Biochemist: A glutamate on the target meets two arginines and an asparagine from our starting nanobody. The target is the anaerobic benzoate catabolism transcriptional regulator from Terricaulis.

Target sequence: MAKDQKTDPRAASGADRHIGARIRALRLETGTSQEALAAAIGVSFQQVQKYEKGVNRVAASTLMEIARALGVGVEALYPRESKTGSREIWLDDPQAQDIGAVMGKLNAEGRRLLLQIARSLAADEKLRIKDRK

Starting nanobody, numbered sequentially rather than by an antibody scheme: QVQLVESGGGLVQAGGSLRLSCAASGFLENILAMAWYRQAPGKEREWVAAILIFNGRTRYADSVKGRFTISRDNAKNTVYLQMNSLKPEDTAVYYCNVVQRRPNGIVYPYWGQGTQVTVSA

Backbone model:
């Protein structure tokens, strides 16, 4: 079984652009300048511009700081929802939540092995969701 | 409203040290961060260091890392900038900055009047 490194986290660049757009939208709703947001999270003005354009990935801890500065929950910075298979839709799935709880009990090696197993299952065509056309 | 009073600036020789202080007063609810900026003659104001109130995290501009330390006295609503190994290029007016999320949701920066730091060769 070959590990598919080509589908690995590099695909997160689209998520980075979406998160940046959400940051900008929420910032503008409050009338907050990019400079004020930069000051609130302790980065340069140019860094906020890069975050909003999705050029730089925003660390999870920085997303929490941004959410706090803007007075929103961190979930508001992620894609709002998709009923057609985005990550957000399965995060509401009770079975997905159960897997998350299991991962919470694992050390780093255990989490890596669990992910490896999950990817192997997802590679089996017989176990995949049948896509209707 | 938030009022900021800086102190501790002055003239110092290269290699020396200074400690800046900034006391905040007034309506201090929902303060998000306290920071120092500086502006050298003919240049734009630049961020130097910040401390986030929520988690105590400190961040520094690359030009001052390892030389400057930002710290805070929670009891006195005071932020400090310890500046060591000063260089002539550190010469600037240093401004205290406090960032507040107001009740209406706006994130608003307050600025002090600035304190001059001059580093002679």
């Amino acid at each position: 079984m070959a590990k598919d490194q080509k589908t690995d986290p590099r695909a997160a660049s689209g998520a980075d652009r979406h998160i940046g757009a959400r940051i900008r939208a929420l910032r503008l709703e409050t009338g907050t300048s990019q400079e004020a947001l930069a000051a609130a999270i302790g980065v340069s003005f140019q860094q906020v511009q890069k975050y909003e354009k999705g050029v730089n990935r925003v660390a999870a801890s920085t997303l929490m700081e941004i959410a706090r500065a803007l007075g929103v929950g961190v979930e508001a910075l992620y894609p709002r929802e998709s009923k057609t298979g985005s990550r957000e839709i399965w995060l509401d799935d009770p079975q997905a939540q159960d897997i998350g709880a299991v991962m919470g009990k694992l050390n780093a090696e255990g989490r890596r092995l669990l992910l490896q197993i999950a990817r192997s299952l997802a590679a089996d065509e017989k176990l995949r969701i049948k896509d209707r056309k | 409203q938030v009022q900021l009073v800086e102190s501790g600036g002055g003239l110092v020789q290269a290699g020396g040290s200074l400690r800046l202080s900034c006391a905040a007063s007034g309506f201090l609810e929902n303060i998000l961060a306290m920071a120092w900026y500086r502006q050298a003659p003919g240049k734009e104001r630049e961020w130097v260091a910040a401390i986030l109130i929520f988690n105590g995290r400190t961040r520094y501009a690359d030009s001052v890392k390892g030389r400057f330390t930002i710290s805070r006295d929670n009891a006195k609503n005071t932020v400090y900038l310890q500046m060591n190994s000063l260089k002539p290029e550190d010469t600037a007016v240093y401004y205290c900055n406090v960032v507040q999320r107001r009740p209406n949701g706006i994130v608003y920066p307050y600025w002090g009047q600035g304190t001059q730091v001059t580093v002679s060769a």

Structural biologist: That is target Glu65, in a site made of helices and loops. Every structure and outcome here is a computer prediction, with nothing measured at the bench.

Biochemist: Each round alters the best nanobody so far, the reference. First come arginine in place of Leu52 and glutamine in place of Phe54, in CDR2. The leucine rests against target Ile41 and Glu65, the phenylalanine against target Arg68. How would you characterise the outcome?

Structural biologist: Predicted binding is greatly impaired, and no reliable pose emerges. Losing two hydrophobic side chains is a plausible cause, though their effects cannot be separated.

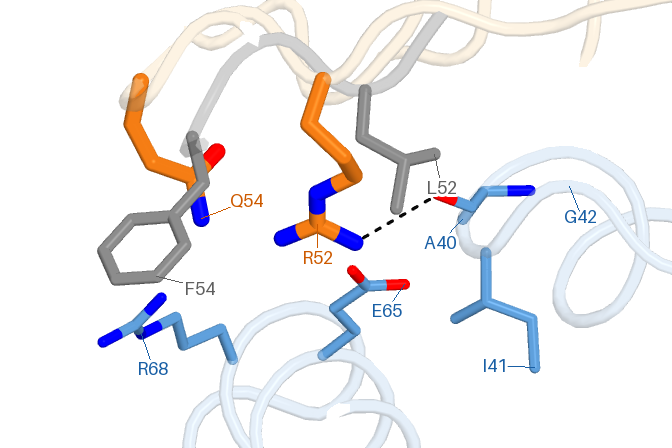
Arginine in place of Leu52 and glutamine in place of Phe54, old side chains gray and new orange, with target Ile41, Glu65 and Arg68 in blue. Here and below, any dashes link polar atoms that lie close in one sampled model; the text goes by what most predictions agree on, which may be fewer bonds.

Biochemist: In CDR3, Ile106 grazes target Thr30, Gly31 and Thr32, while Tyr108 has no lasting contact. Do arginine in place of Ile106 and glutamate in place of Tyr108 undermine the reference?

Structural biologist: No, they build on its predicted binding, and both carry forward. The arginine grazes the same residues and the glutamate finds no steady partner, so contacts don't explain the gain.

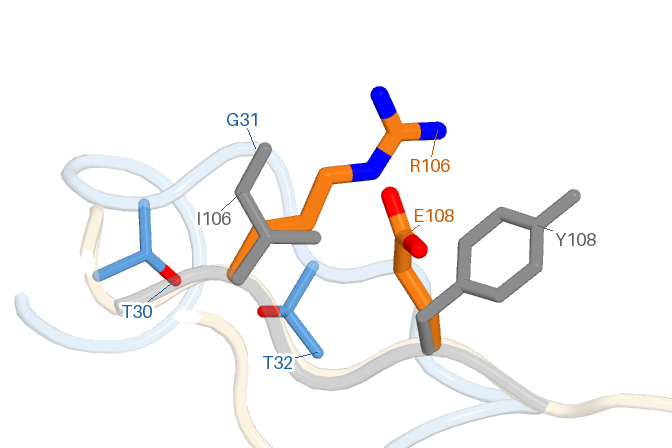
Arginine in place of Ile106 and glutamate in place of Tyr108, with target Thr30, Gly31 and Thr32.

Biochemist: Binder Arg57 and Arg59 form salt bridges with target Glu65 and hydrogen bonds to Ser61 and Thr62, respectively. Binder Val107 touches target Thr32 and Ala36, its backbone hydrogen-bonding to that threonine. With threonine in place of Arg57, tyrosine in place of Arg59 and histidine in place of Val107, is binding better, worse or the same?

Structural biologist: Far worse, as modelled, with no dependable placement. I suspect the removal of both positive charges beside Glu65, but the histidine may contribute.

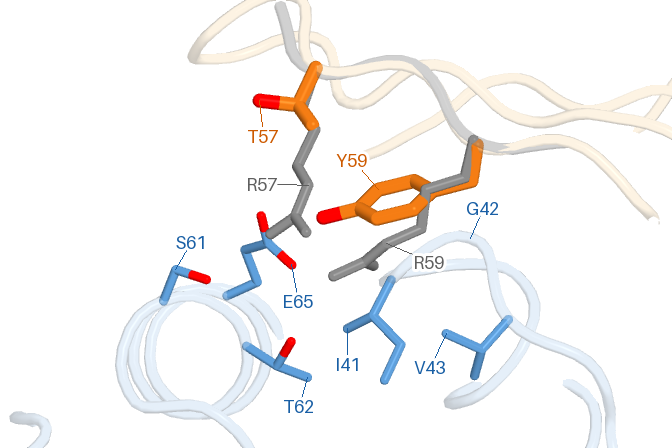
Tyrosine in place of Arg59 and threonine in place of Arg57, overlaid on the earlier pose, with target Ser61, Thr62 and Glu65.

Biochemist: Histidine in place of Gly105, which skims target Thr30 and Thr32, plus arginine in place of Val107, against target Thr32 and Ala36: keep or toss?

Structural biologist: Toss; predicted binding worsens sharply and the pose is uncertain. Two large polar side chains may fit poorly along this stretch of CDR3.

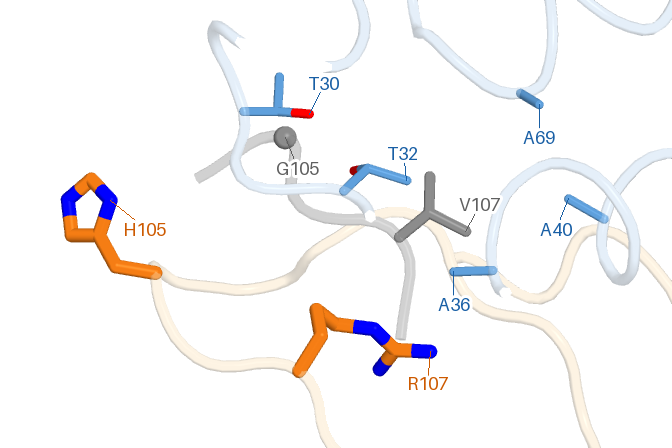
Arginine in place of Val107 and histidine in place of Gly105, overlaid on the earlier pose, with target Thr30, Thr32 and Ala36.

Biochemist: Leu32 in CDR1 lies against target Ala40 and Ala69. Characterise threonine in place of Leu32, with tyrosine in place of Leu52 and serine in place of Val107, whose contacts we have covered.

Structural biologist: Severely impaired binding is predicted, without a convincing pose. Three aliphatic side chains give way to hydroxyl-bearing ones, probably weakening nonpolar packing.

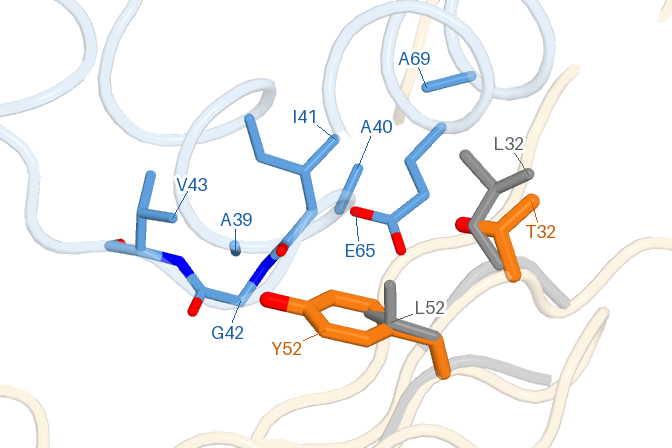
Tyrosine in place of Leu52 and threonine in place of Leu32, overlaid on the earlier pose, with target Ala40, Ile41 and Ala69.

Biochemist: Does asparagine in place of Arg106, which only brushes target Thr30 through Thr32, undermine the reference?

Structural biologist: Yes, predicted binding falls, although the asparagine gains a hydrogen bond to target Thr32. The contacts don't account for that; perhaps arginine's charge helps at longer range.

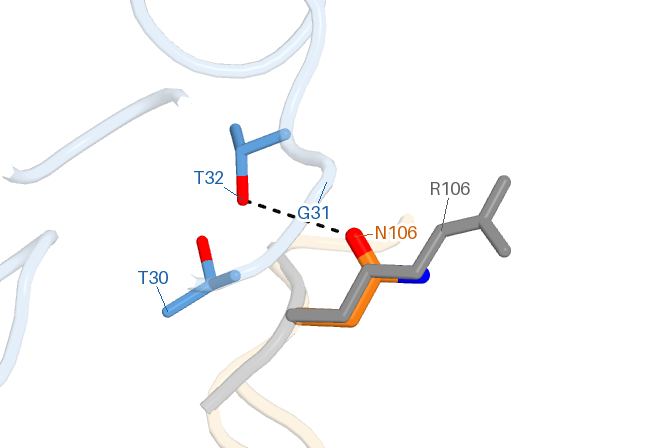
Asparagine in place of Arg106, with target Thr30, Gly31 and Thr32.

Biochemist: Next are arginine in place of Asn55, tyrosine in place of Val107 and isoleucine in place of Pro109. On the target, the asparagine hydrogen-bonds to Glu65, the valine holds Thr32 and Ala36, and the proline just reaches Ala36. Better, worse or the same?

Structural biologist: Much worse in the prediction. The arginine has no stable partner, while the isoleucine settles against target Ala36. The tyrosine touches target Thr32 and Ala40 and bonds to Ala69's backbone, but the backbone bond to Thr32 disappears. Binder Leu32 also loses target Ala69, and binder Arg101 loses Gly71. The new contacts apparently cannot repay these losses.

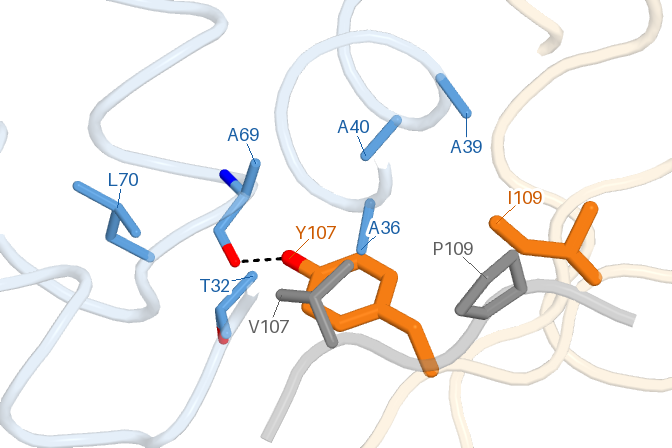
Tyrosine in place of Val107 and isoleucine in place of Pro109, with target Thr32, Ala36, Ala40 and Ala69.

Biochemist: Phenylalanine in place of Leu32, on target Ala40 and Ala69, and arginine in place of Phe54, on target Arg68: keep or toss?

Structural biologist: Toss; computed binding drops steeply. The new phenylalanine retains both alanines and adds Arg68, but binder Arg101 loses target Gly71. The new arginine lies against Arg68, so repulsion between like charges is a likely contributor.

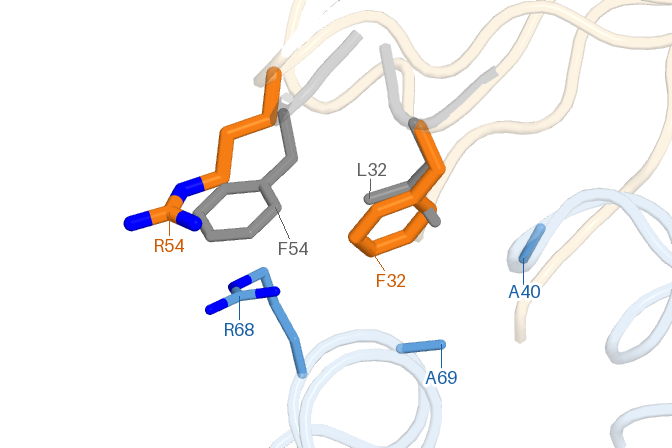
Phenylalanine in place of Leu32 and arginine in place of Phe54, the old binder overlaid on the new pose, with target Ala40, Arg68 and Ala69.

Biochemist: Binder Ala33 touches target Ala40, while Gly105 and Arg106 skirt the target near Thr30. Characterise proline in place of Ala33, serine in place of Gly105 and leucine in place of Arg106.

Structural biologist: Modelled binding is heavily impaired. Proline keeps Ala40, serine has no persistent contact, and leucine grazes Thr30. Binder Leu32 and Ala50 gain target Arg68 and Gly42, respectively, but binder Leu52 loses Ile41 and Val107 loses its hold on Thr32. Altered backbone preferences may shift the loops.

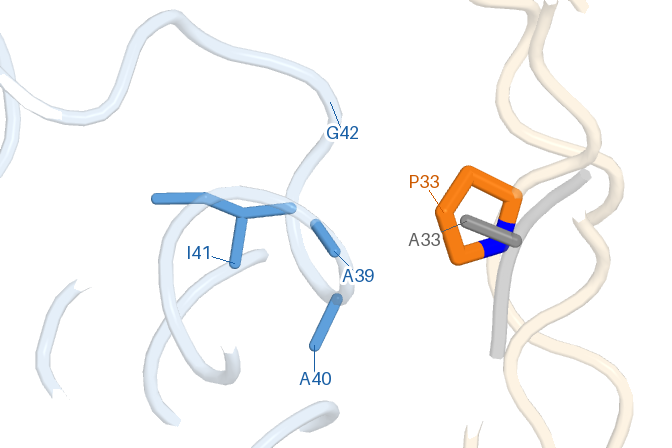
Proline in place of Ala33, with target Ala39 through Gly42.

Biochemist: Does glutamine in place of Pro109, which scarcely reaches target Ala36, undermine the reference?

Structural biologist: No, it improves predicted binding and joins the reference. Glutamine lies against target Ala36 and Ala39, although binder Arg59 loses Val43. Its longer reach probably covers that helix better.

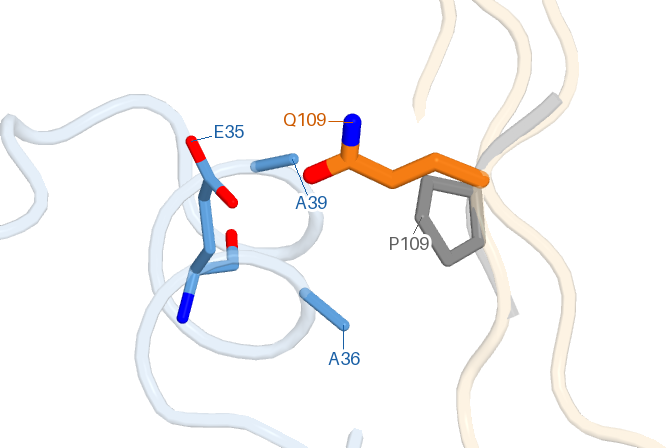
Glutamine in place of Pro109, with target Glu35, Ala36 and Ala39.

Biochemist: Binder Phe54 now touches target Glu65 and Arg68, and Gly105 still skims target Thr30 and Thr32. Is leucine in place of Phe54 with aspartate in place of Gly105 better, worse or the same?

Structural biologist: Far worse, by prediction. Leucine keeps only Arg68, aspartate presses on Thr30, and binder Arg59 regains target Val43. Losing either the broad ring or glycine's flexibility could be responsible.

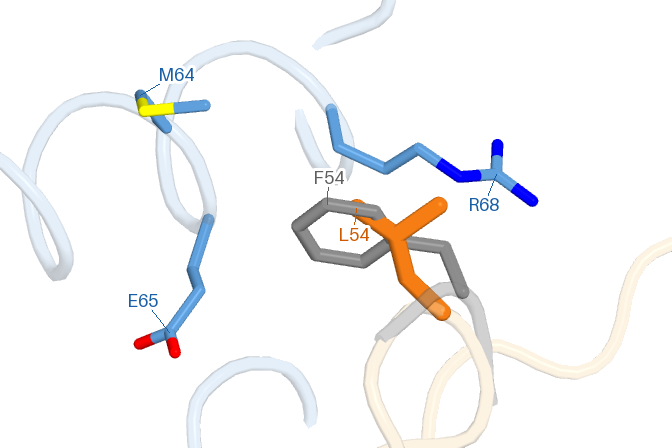
Leucine in place of Phe54, with target Met64, Glu65 and Arg68.

Biochemist: Leucine in place of Val99, which faces target Ala39 and Ala40, and alanine in place of Gln109, on target Ala36 and Ala39: keep or toss?

Structural biologist: Toss; expected binding is much weaker, with no trustworthy pose. Leucine may crowd the helix while alanine gives up glutamine's reach.

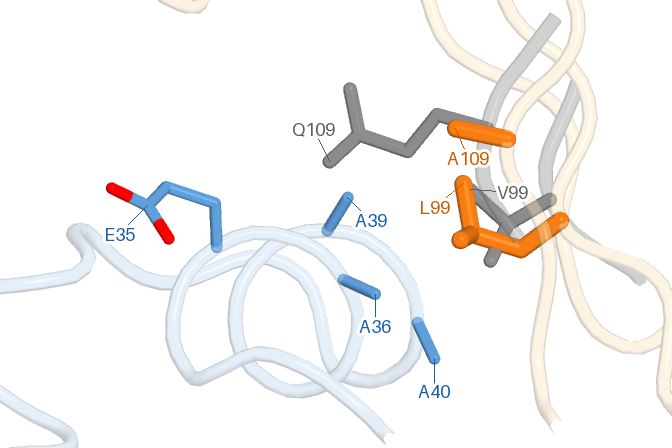
Leucine in place of Val99 and alanine in place of Gln109, with target Ala36, Ala39 and Ala40.

Biochemist: Binder Arg101 hydrogen-bonds to the target backbone at Arg68 and Ala69 and touches Gly71. Characterise serine in place of Arg101 together with methionine in place of Val107, still on target Thr32 and Ala36.

Structural biologist: Predicted binding is essentially unchanged, so the reference stays. Serine makes no steady contact, whereas methionine preserves valine's interactions and adds target Leu37, Ala69 and Leu70. Extra hydrophobic packing may offset the lost hydrogen bonds.

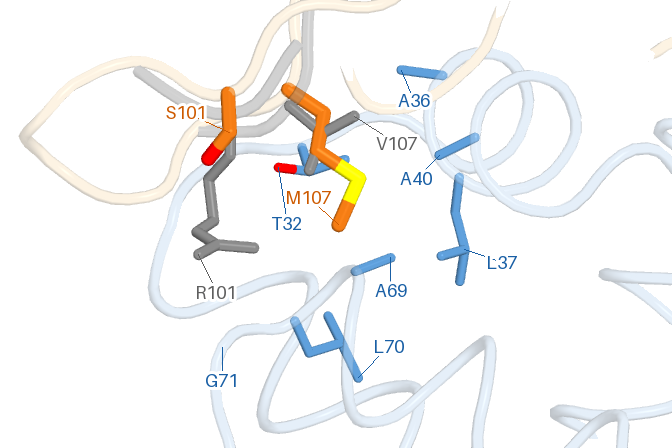
Methionine in place of Val107 and serine in place of Arg101, with target Thr32, Leu37, Ala69 and Leu70.

Biochemist: Consider threonine in place of Arg59, tyrosine in place of Val99 and glutamate in place of Arg106. The first arginine engages target Glu65, Thr62, Gly42 and Ile41's backbone, the valine meets target Ala39 and Ala40, and the other arginine now rests on target Gly31. Do these substitutions undermine the reference?

Structural biologist: Yes, predicted binding suffers badly, and no clear pose remains. A broken polar network, crowding at the alanines and charge reversal are all plausible causes.

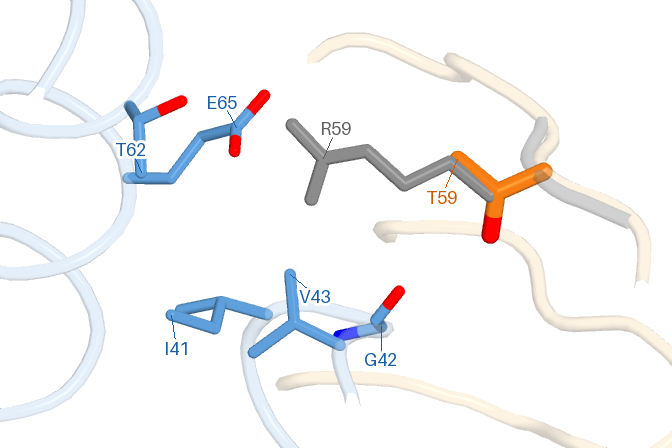
Threonine in place of Arg59, overlaid on the earlier pose, with target Ile41, Thr62 and Glu65.

Biochemist: Now take aspartate in place of Glu29, alanine in place of Val99 and lysine in place of Arg101. The CDR1 glutamate has no regular partner, the valine faces target Ala39 and Ala40, and the arginine holds target Arg68, Ala69 and Gly71. Better, worse or the same?

Structural biologist: Better, as computed, and all three carry forward. Alanine keeps both contacts, while lysine retains only the bond to Arg68's backbone. Binder Trp47, Ala50 and Arg59 gain target Ser44, Gly42 and Val43, respectively. Smaller side chains may allow closer seating, but no single substitution can take the credit.

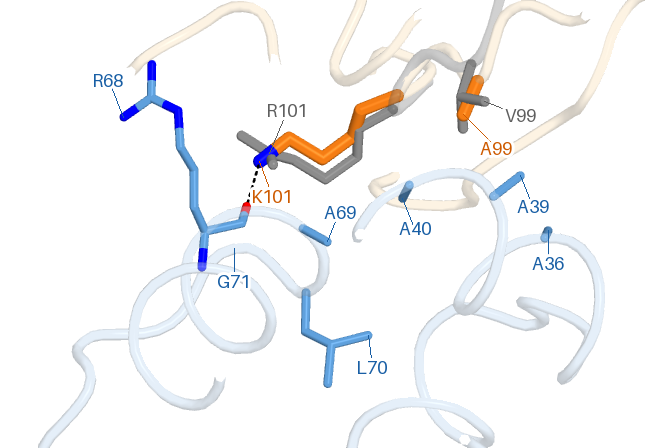
Lysine in place of Arg101 and alanine in place of Val99, with target Ala39, Ala40 and Arg68.

Biochemist: Asparagine in place of Ala99, against target Ala39 and Ala40: keep or toss?

Structural biologist: Toss; modelled binding worsens greatly. Asparagine touches the same alanines, so the likely cost is fitting a larger, polar amide against a tight nonpolar patch.

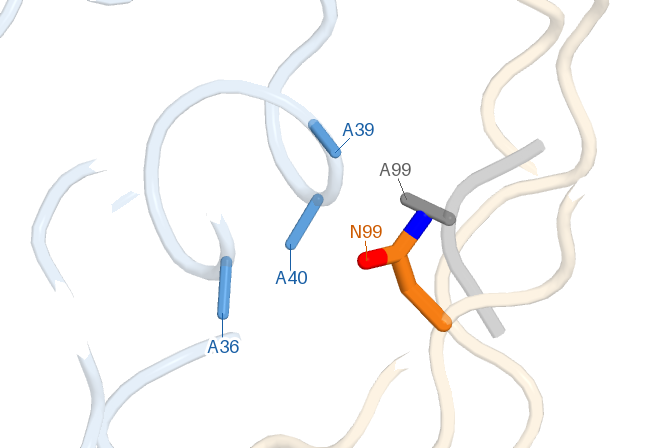
Asparagine in place of Ala99, with target Ala36, Ala39 and Ala40.

Biochemist: Characterise tyrosine in place of Arg57, which hydrogen-bonds to target Ser61 and pairs with Glu65.

Structural biologist: Predicted binding is impaired. Tyrosine merely brushes Glu65, and binder Arg59 loses its bond to target Thr62. This suggests Arg57 both supplies charge and steadies its neighbour.

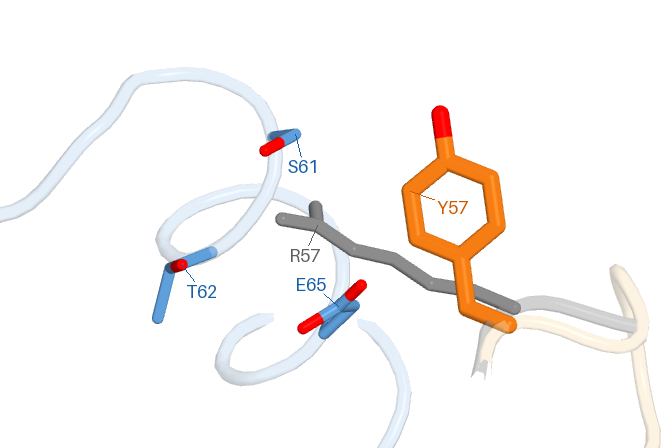
Tyrosine in place of Arg57, with target Ser61, Thr62 and Glu65.

Biochemist: Which design is best overall?

Structural biologist: The one carrying Asp29, Ala99, Lys101, Arg106, Glu108 and Gln109. Its predicted binding is far better than the starting nanobody's, and its interface is confidently modelled.

Final sequence: QVQLVESGGGLVQAGGSLRLSCAASGFLDNILAMAWYRQAPGKEREWVAAILIFNGRTRYADSVKGRFTISRDNAKNTVYLQMNSLKPEDTAVYYCNVAQKRPNGRVEQYWGQGTQVTVSA

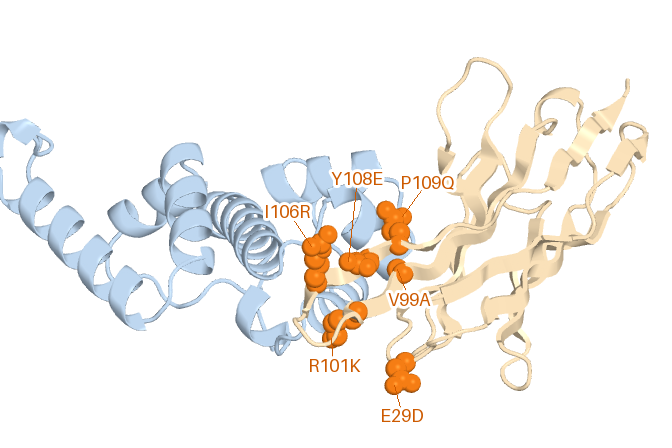
The whole final complex, target pale blue and binder pale orange, with side chains that differ from the start as orange spheres.

Biochemist: What does this target want from a binder?

Structural biologist: The predictions favor binder Arg57 and Arg59 around target Glu65, flanked by hydrophobic Leu52 and Phe54, with framework Trp47 and Ala50 against the target loop at Gly42. Over the target's alanines, they favor binder Leu32, small residues at 33 and 99, and glutamine at 109. Binder position 107 appears to suit valine or perhaps methionine, keeping its backbone bond to target Thr32. Lysine or arginine at binder 101 reaches the target backbone, and arginine is preferred at 106 for unclear reasons.

They disfavor asparagine at binder 99 and tyrosine at 57, each seen alone. Less certainly, because the substitutions come in groups, they argue against bulk at 99, polar or aromatic side chains at 107, replacing Gly105, and positive charge beside target Arg68.